# Designing a minibinder against an ASCH domain

How do you cover a protein surface that is both oily and highly charged? This site, on an ASCH domain-containing protein from Desulfovibrionaceae, sets aromatic rings among arginines and lysines, beside a stretch of exposed backbone. A binder has to shield the rings from water without leaving the polar groups short of partners. Every structure and binding outcome that follows is computed, and none has been measured.

The target sequence: MKKERPLFMTLKTEHYMPFRSGEKRYEIRPYGARWNEETCRIGRLASVSHGYQKKGRLIRVVTDFKKISGSLLMEADKVAVKAIWGAEALEKEYALTYC

Our starting design, a helical minibinder of 77 residues: QNEYYNYFTSSPAGLEKAQDVMEEMGQEYEDNGDEIASEFMDAVSKTTDDKEQVRIMLEFVEKSPKLKEIMEDVINQ

The two are predicted to dock like this:
């Protein structure tokens, strides 16, 4: 790989709009092969997509990364991950990528 | 369609795996401008239904050995 391309991040509308406005500065994903310290290294560009649409993308820079237990998430984030991944969501580890 | 479809749609873990595959397909488009991944993004962007997205994903991985390999890698990790 000669030049690293941006990290592709797809967001549903309810998460994309706050990201575009600047209200939301990070995204939560399951920690793992796609979302870790290497793939989300500080300084990498991120292409933040509105769903899978090719237009309306935000180009951001990864400014921080945290691996965190679901049980240690802020309460609003706990609600969000439970809504997405169910009751066992808090027993997992998450990647918080700031961009 | 039947074996992969059931794998991905029968549980929350399966749907999570499908989301990983589709995001990697989007990454393939981002990295290389892959034509089949591009067509996948166009098709999948038209629905928000998780099972329909899996159906579309499976349609497009069958068109490309590279994308199918991406799917297999996710399944086997």
């Amino acid at each position: 790989m000669k030049k690293e391309r941006p990290l592709f991040m797809t967001l549903k509308t309810e998460h994309y709009m706050p990201f575009r406005s600047g209200e939301k500065r990070y995204e939560i994903r399951p920690y793992g092969a796609r979302w870790n310290e290497e793939t989300c290294r500080i300084g990498r560009l991120a292409s933040v997509s509105h769903g899978y649409q090719k237009k309306g993308r935000l180009i951001r820079v990864v400014t921080d990364f945290k691996k965190i237990s679901g049980s240690l998430l802020m309460e609003a984030d706990k609600v969000a991950v439970k809504a997405i991944w169910g009751a066992e969501a808090l027993e997992k580890e998450y990647a918080l990528t700031y961009c | 369609q039947n074996e992969y479809y059931n794998y991905f749609t029968s549980s929350p873990a399966g749907l999570e795996k499908a989301q990983d595959v589709m995001e990697e397909m989007g990454q393939e488009y981002e990295d290389n401008g892959d034509e089949i991944a591009s067509e996948f993004m166009d098709a999948v962007s038209k629905t928000t239904d998780d099972k329909e997205q899996v159906r579309i994903m499976l349609e497009f991985v069958e068109k490309s050995p590279k994308l199918k390999e991406i799917m297999e890698d996710v399944i086997n990790q």

In the starting model, the binder's helix 2 runs past the target strand carrying Phe8 and Thr10, while helix 3 faces the target loop carrying Tyr52 and Lys54. Each candidate is made from the current lead, the best design so far, and compared with it. We begin with the starting design in that role.

## The strand and the tyrosine loop

We first try Q27N, and predicted affinity decreases sharply. The binder's Gln27, on helix 2, hydrogen-bonds to the target backbone at Pro6 and Phe8, rests against Leu7 and Phe8, and also bonds to Arg34. Asparagine offers the same amide on a side chain one carbon shorter, and the model cannot place this binder reliably. The likely lesson is that a polar group needs the reach to meet its partners.

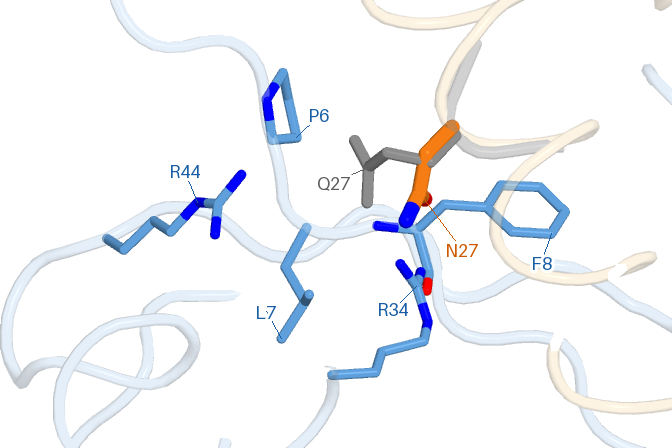
Q27N overlaid on the lead's pose near target Pro6, Leu7, Phe8 and Arg34, with the old side chain gray, the new one orange and target residues blue. Throughout, dashed lines are the polar contacts of just the one model drawn; the text follows the consensus of the predictions, so the two can differ.

G26I/F40M/S45F brings a large predicted loss. In the lead, Gly26 on helix 2 only grazes the target's Phe8. On helix 3, Phe40 and Ser45 lie against the target's Tyr52, with Ser45 also touching its Gln53. No dependable complex emerges. Enlarging two small residues may crowd the interface, but we cannot assign the loss to any one replacement.

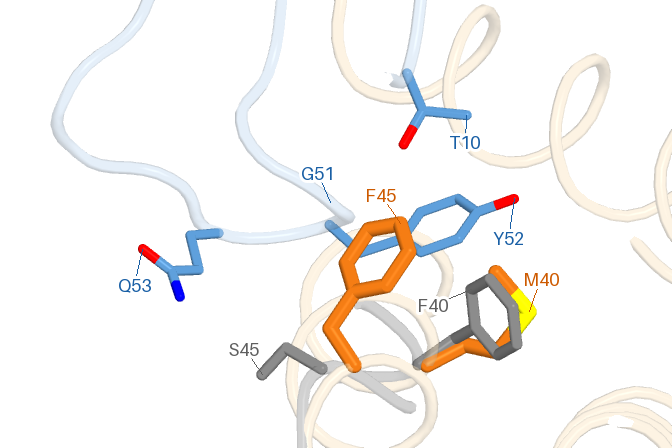
S45F and F40M overlaid on the lead's pose near target Thr10, Tyr52 and Gln53.

E23Q/Y29F/F40Y is predicted to weaken binding greatly. The binder's Glu23, on helix 2, forms a salt bridge with the target's Arg29, hydrogen-bonds to the backbone of Thr10, and nestles among Phe8, Thr10, Arg34 and Trp35. Glutamine keeps its shape but removes its charge. Meanwhile, binder position 29 loses a hydroxyl near the target's Lys54, and position 40 gains one near Tyr52. The binding mode becomes uncertain, and the lost charge is only one possible cause.

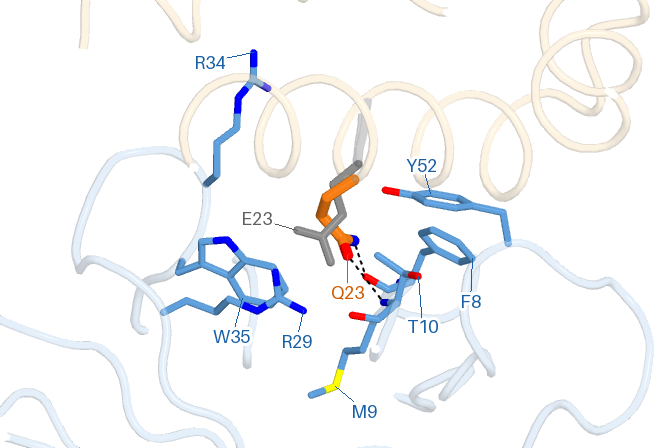
E23Q among target Phe8, Thr10, Arg29, Arg34 and Trp35.

With E23L/E24I/M41F, predicted binding is again much reduced. Both glutamates on helix 2 become hydrocarbons, removing the charges that pair binder Glu23 with target Arg29 and binder Glu24 with target Arg34. On helix 3, flexible Met41 gives way to a rigid ring beside the target's Phe8 and Tyr52. Either kind of change could explain why the model finds no convincing placement.

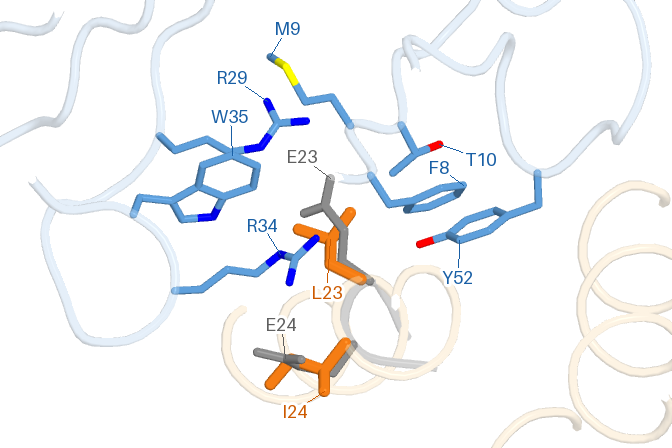
E23L and E24I overlaid on the lead's pose near target Arg29, Arg34 and Trp35.

M41L gives a predicted loss, though a more moderate one. The binder's Met41 touches both Phe8 and Tyr52 of the target. Leucine keeps Tyr52 and picks up Lys54, but lets go of Phe8. Both side chains are hydrophobic, so the difference is probably shape: unbranched methionine can stretch between rings that leucine cannot span.

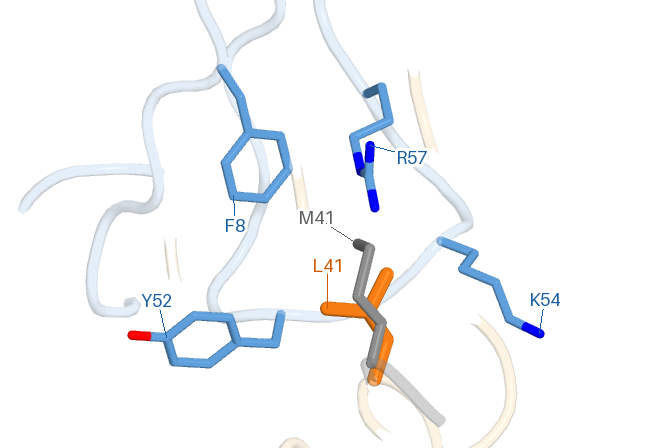
M41L near target Phe8, Tyr52 and Lys54.

## The arginines and the exposed backbone

For E23R, predicted affinity decreases steeply. The binder's acid beside the target's Arg29 and Arg34 becomes a longer, positively charged side chain, and no reliable pose remains. Repulsion where there was a salt bridge is the natural inference, perhaps compounded by bulk.

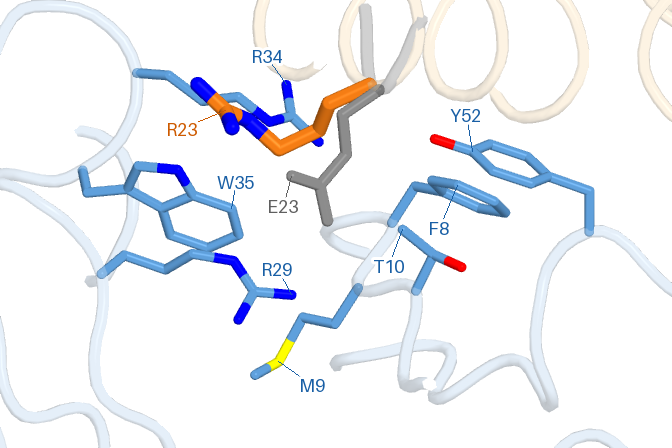
E23R overlaid on the lead's pose near target Thr10, Arg29 and Arg34.

Q27D is predicted to weaken binding severely, leaving the binder without a well-defined position. A negative charge might seem attractive near the target's Arg34. But aspartate is as short as asparagine, and it cannot donate a hydrogen bond to a backbone carbonyl as the binder's Gln27 can. Insufficient reach would account for both results.

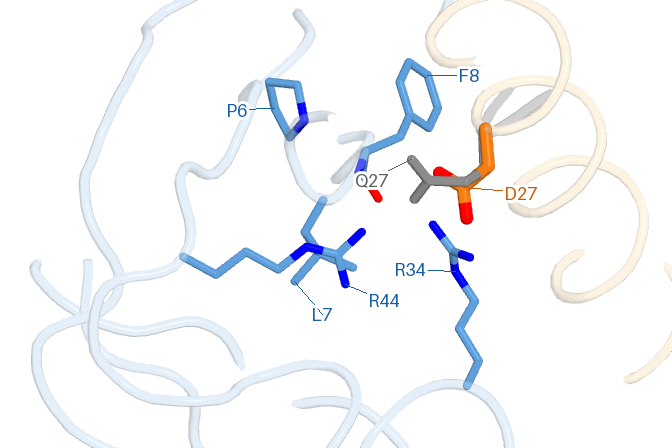
Q27D overlaid on the lead's pose near target Pro6, Phe8 and Arg34.

Going larger with Q27W, we see a moderate predicted loss. Tryptophan still lies against the target's Leu7 and Phe8 and bonds to the Phe8 backbone, but the bonds to Pro6 and Arg34 disappear. Elsewhere, the binder's Met41 leaves Phe8 and its Ser45 leaves Tyr52, while its Asp31 gains a salt bridge to the target's Arg5. A long side chain with a hydrogen-bond donor seems to do part of glutamine's job, though the ring may disturb the surrounding fit.

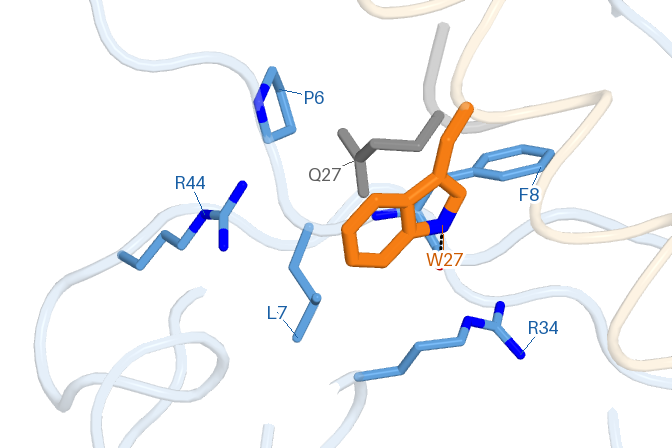
Q27W beside target Pro6, Leu7, Phe8 and Arg34.

E23I produces a large predicted loss. Isoleucine could in principle pack against the target's Phe8 and Trp35, but it can neither pair with Arg29 nor bond to the Thr10 backbone, and the complex is no longer credibly modelled. Every candidate so far that removes the binder's Glu23 fares badly, which suggests that this spot needs the carboxylate.

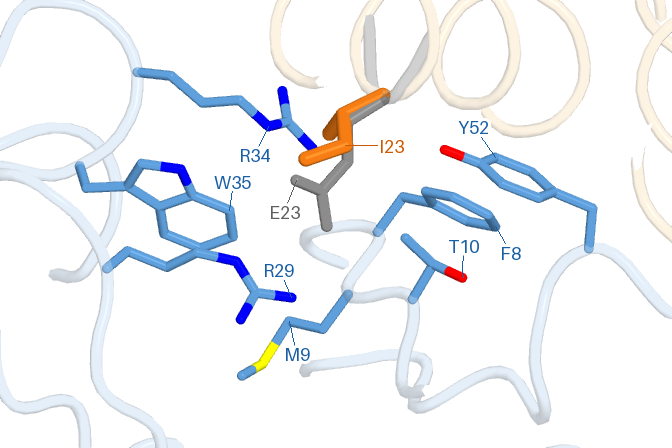
E23I overlaid on the lead's pose near target Phe8, Thr10, Arg29 and Trp35.

## The rim at Lys54 and Arg5

With S38Y, predicted binding is essentially unchanged. The binder's Ser38, on helix 3, hydrogen-bonds to the target's Lys54 through both backbone and side chain. Tyrosine gives up the backbone bond but keeps a hydrogen bond and adds packing against the lysine. Elsewhere, binder Glu30 loses its salt bridge to target Arg57, and binder Glu16 reaches target Ile84. These exchanges appear to cancel, and we keep the current lead.

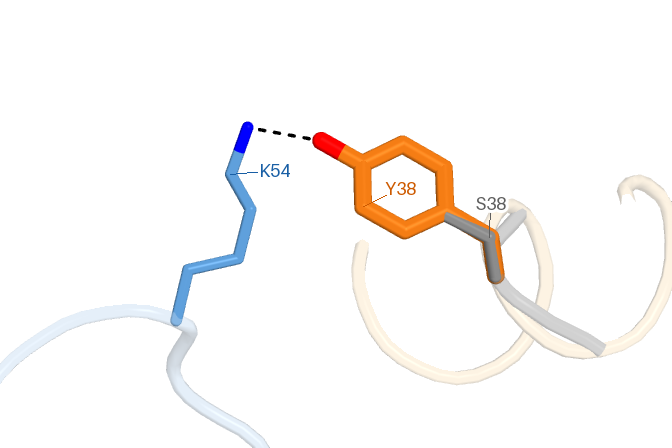
S38Y beside target Lys54.

D31L also leaves predicted affinity about where it was. At this binder loop position, aspartate and leucine both rest against the target's Arg5, so the charge seems dispensable in this pose. The binder's Gln27 loses its bonds to the target backbone, while the start of helix 2 gains contacts with target Ile84, possibly in compensation. The starting design remains the current lead.

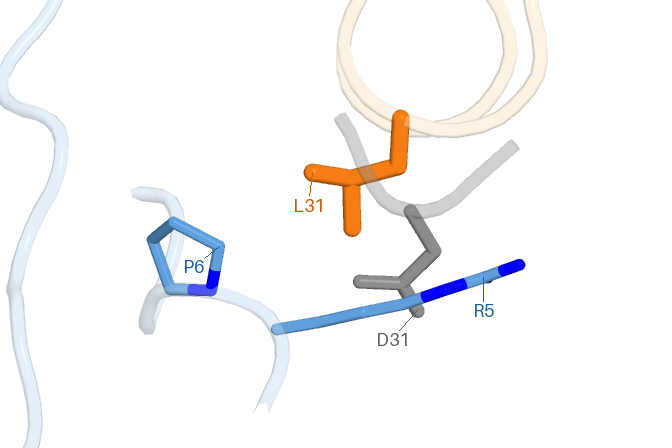
D31L beside target Arg5 and Pro6.

## Helix 2 and the aromatic pair

G26W sharply reduces predicted binding. The binder's Gly26 has no side chain and only brushes the target's Phe8, so there might appear to be space to fill. With tryptophan there, the model cannot settle on a complex. The ring is probably too much for the gap as this binder presents it.

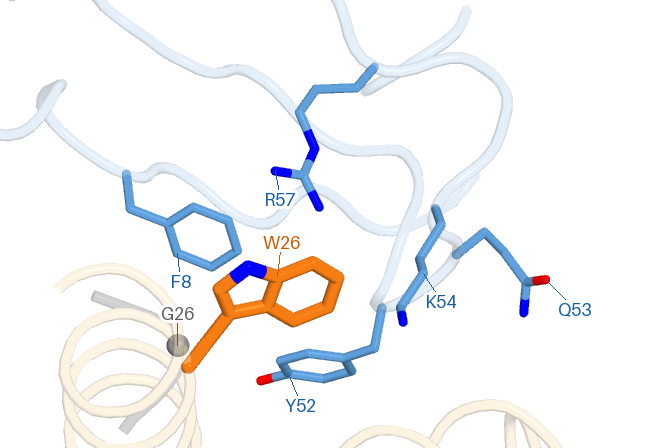
G26W near target Phe8, Tyr52 and Lys54.

V21A yields a predicted gain. Neither valine nor alanine at this helix 2 position makes a steady contact with the target. Binder Glu16 gains packing on target Ile84, and binder Gln27 loses its bond to target Arg34, which hardly explains the result. Alanine favors helices more than valine does, so the benefit may arise within the binder. This candidate becomes the current lead.

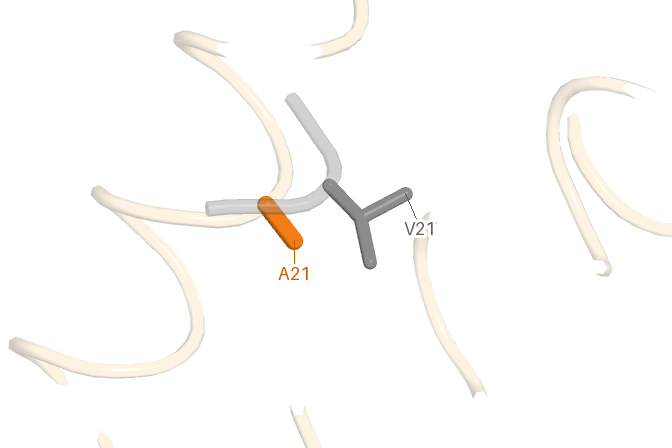
V21A, with no target residue close enough to be drawn.

On that new background, G26I causes a large predicted loss. Isoleucine does reach the target's Phe8 and Tyr52, where glycine hardly made contact. But binder Glu23 leaves target Trp35, Gln27 leaves target Leu7, and Glu30 loses its salt bridge to target Arg5. Although Glu23 gains a salt bridge to Arg34, the added bulk seems to push its neighbors out of place.

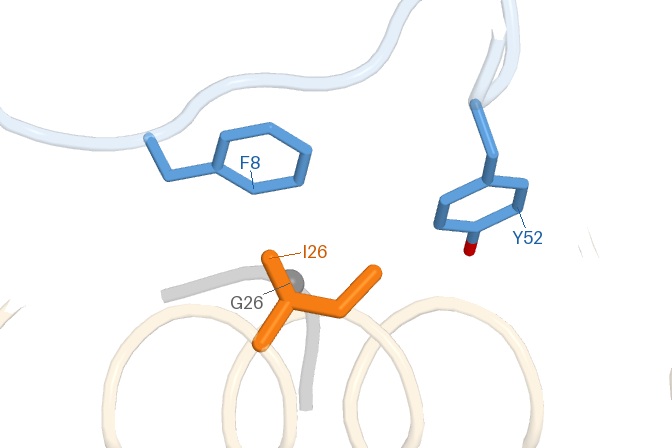
G26I beside target Phe8 and Tyr52.

Predicted affinity also decreases markedly with G26M. Methionine is unbranched and can bend in ways isoleucine cannot, yet putting it beside the target's Phe8 leaves no trustworthy pose. Flexibility alone is apparently not enough to accommodate it in this lead.

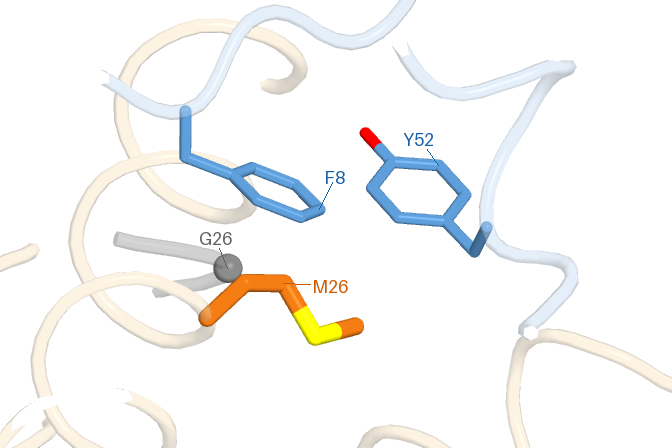
G26M near target Phe8 and Tyr52.

G26L is likewise predicted to weaken binding substantially. Leucine touches the target's Phe8 and Tyr52, and the binder's Gln19 and Glu23 gain hydrogen bonds to target Thr10. However, Glu23 pulls away from Phe8 and Trp35, and the binder's Gln27 from Leu7. As with isoleucine, the new hydrophobic contact seems to come at the expense of the existing fit.

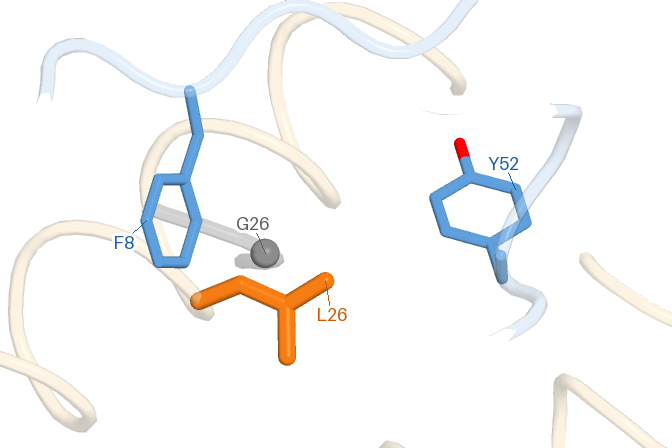
G26L beside target Phe8 and Tyr52.

A13E/G26M/V44L is predicted to strengthen binding. The binder shifts on the target, and Met26 now lies against both Phe8 and Tyr52. Leu44 on helix 3 keeps valine's contact with Tyr52, and Glu13 on helix 2 keeps alanine's contact with the target's Trp85. New packing joins binder Pro12, Glu16 and Gln19 to target Trp85, Pro30 and Thr10, respectively. Some contacts go, including that of binder Glu23 with Trp35 and the bond from binder Gln27 to the Pro6 backbone.

Remember that G26M alone gives a large predicted loss from this same lead. One or both accompanying replacements therefore change its effect, perhaps by favoring a pose with room for methionine, but we cannot say which. All three carry forward into the current lead.

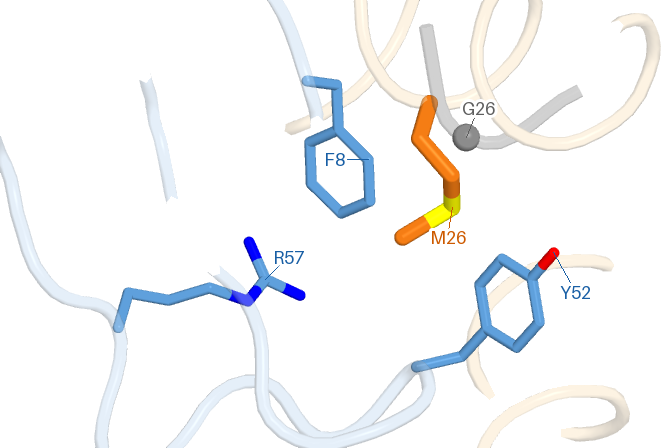
G26M in the triple replacement, near target Phe8, Tyr52 and Arg57.

## Beside Arg34 and Trp35

With D20N, predicted affinity increases. Aspartate and asparagine at this helix 2 position both lie against the target's Arg34 and hydrogen-bond to Trp35. Binder Glu23 gains packing on Arg34, and the backbone of binder Glu30 gains a bond to target Arg5. Why would removing an acid beside an arginine help? The contacts do not settle it, but Asp20 makes no salt bridge, and a neutral amide may ease repulsion with the binder's Glu23 and Glu24. We keep this replacement.

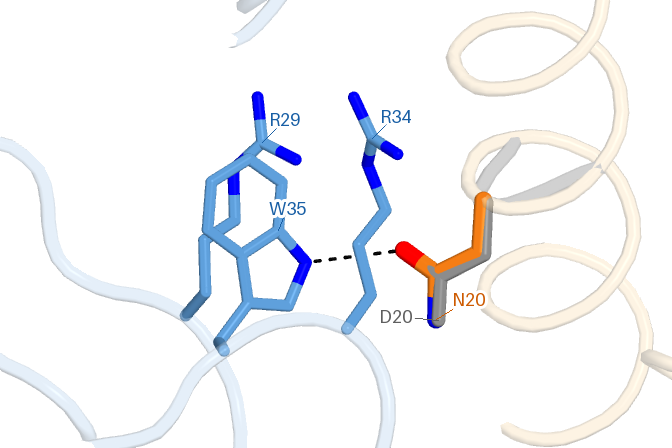
D20N near target Arg29, Arg34 and Trp35.

## The interface as a whole

The best design overall carries A13E/D20N/V21A/G26M/V44L. Its interface is confidently modelled, and its predicted binding is greatly improved over the start.

The final sequence: QNEYYNYFTSSPEGLEKAQNAMEEMMQEYEDNGDEIASEFMDALSKTTDDKEQVRIMLEFVEKSPKLKEIMEDVINQ

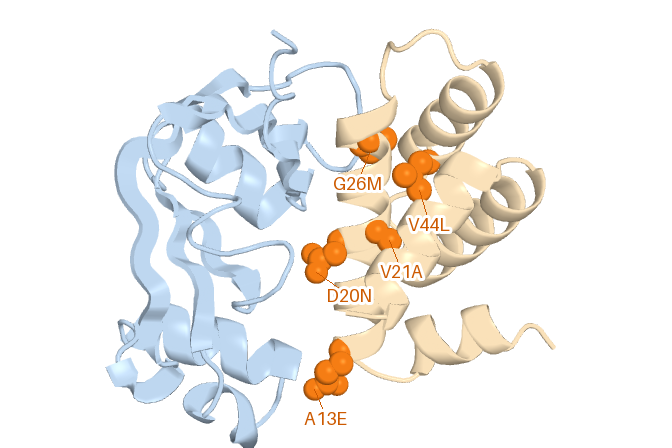
The whole final complex, with the target pale blue, the binder pale orange and the side chains that differ from the start shown as orange spheres.

So what does this target want? The predictions favor an interface carried by helix 2, with glutamate at binder position 23 pairing with the target's Arg29 and Arg34 and bonding to the Thr10 backbone. Glu24 adds a salt bridge to Arg34, while position 20 does better with a neutral amide. At position 27 they favor glutamine, which has the length and polarity to engage the target's backbone at Phe8.

Over the target's Phe8 and Tyr52, they favor hydrophobic side chains suited to the pose: Met41 over leucine in the starting arrangement, and Met26 with Leu44 in the shifted one, where binder Pro12, Glu13 and Glu16 cover the target's Trp85. Alanine is preferred to valine at binder position 21, away from the target, and rim positions 31 and 38 each tolerate a very different side chain in the starting pose.

The predictions argue against removing or reversing the charge at position 23, shortening or greatly enlarging position 27, and adding bulk at position 26 without accompanying changes.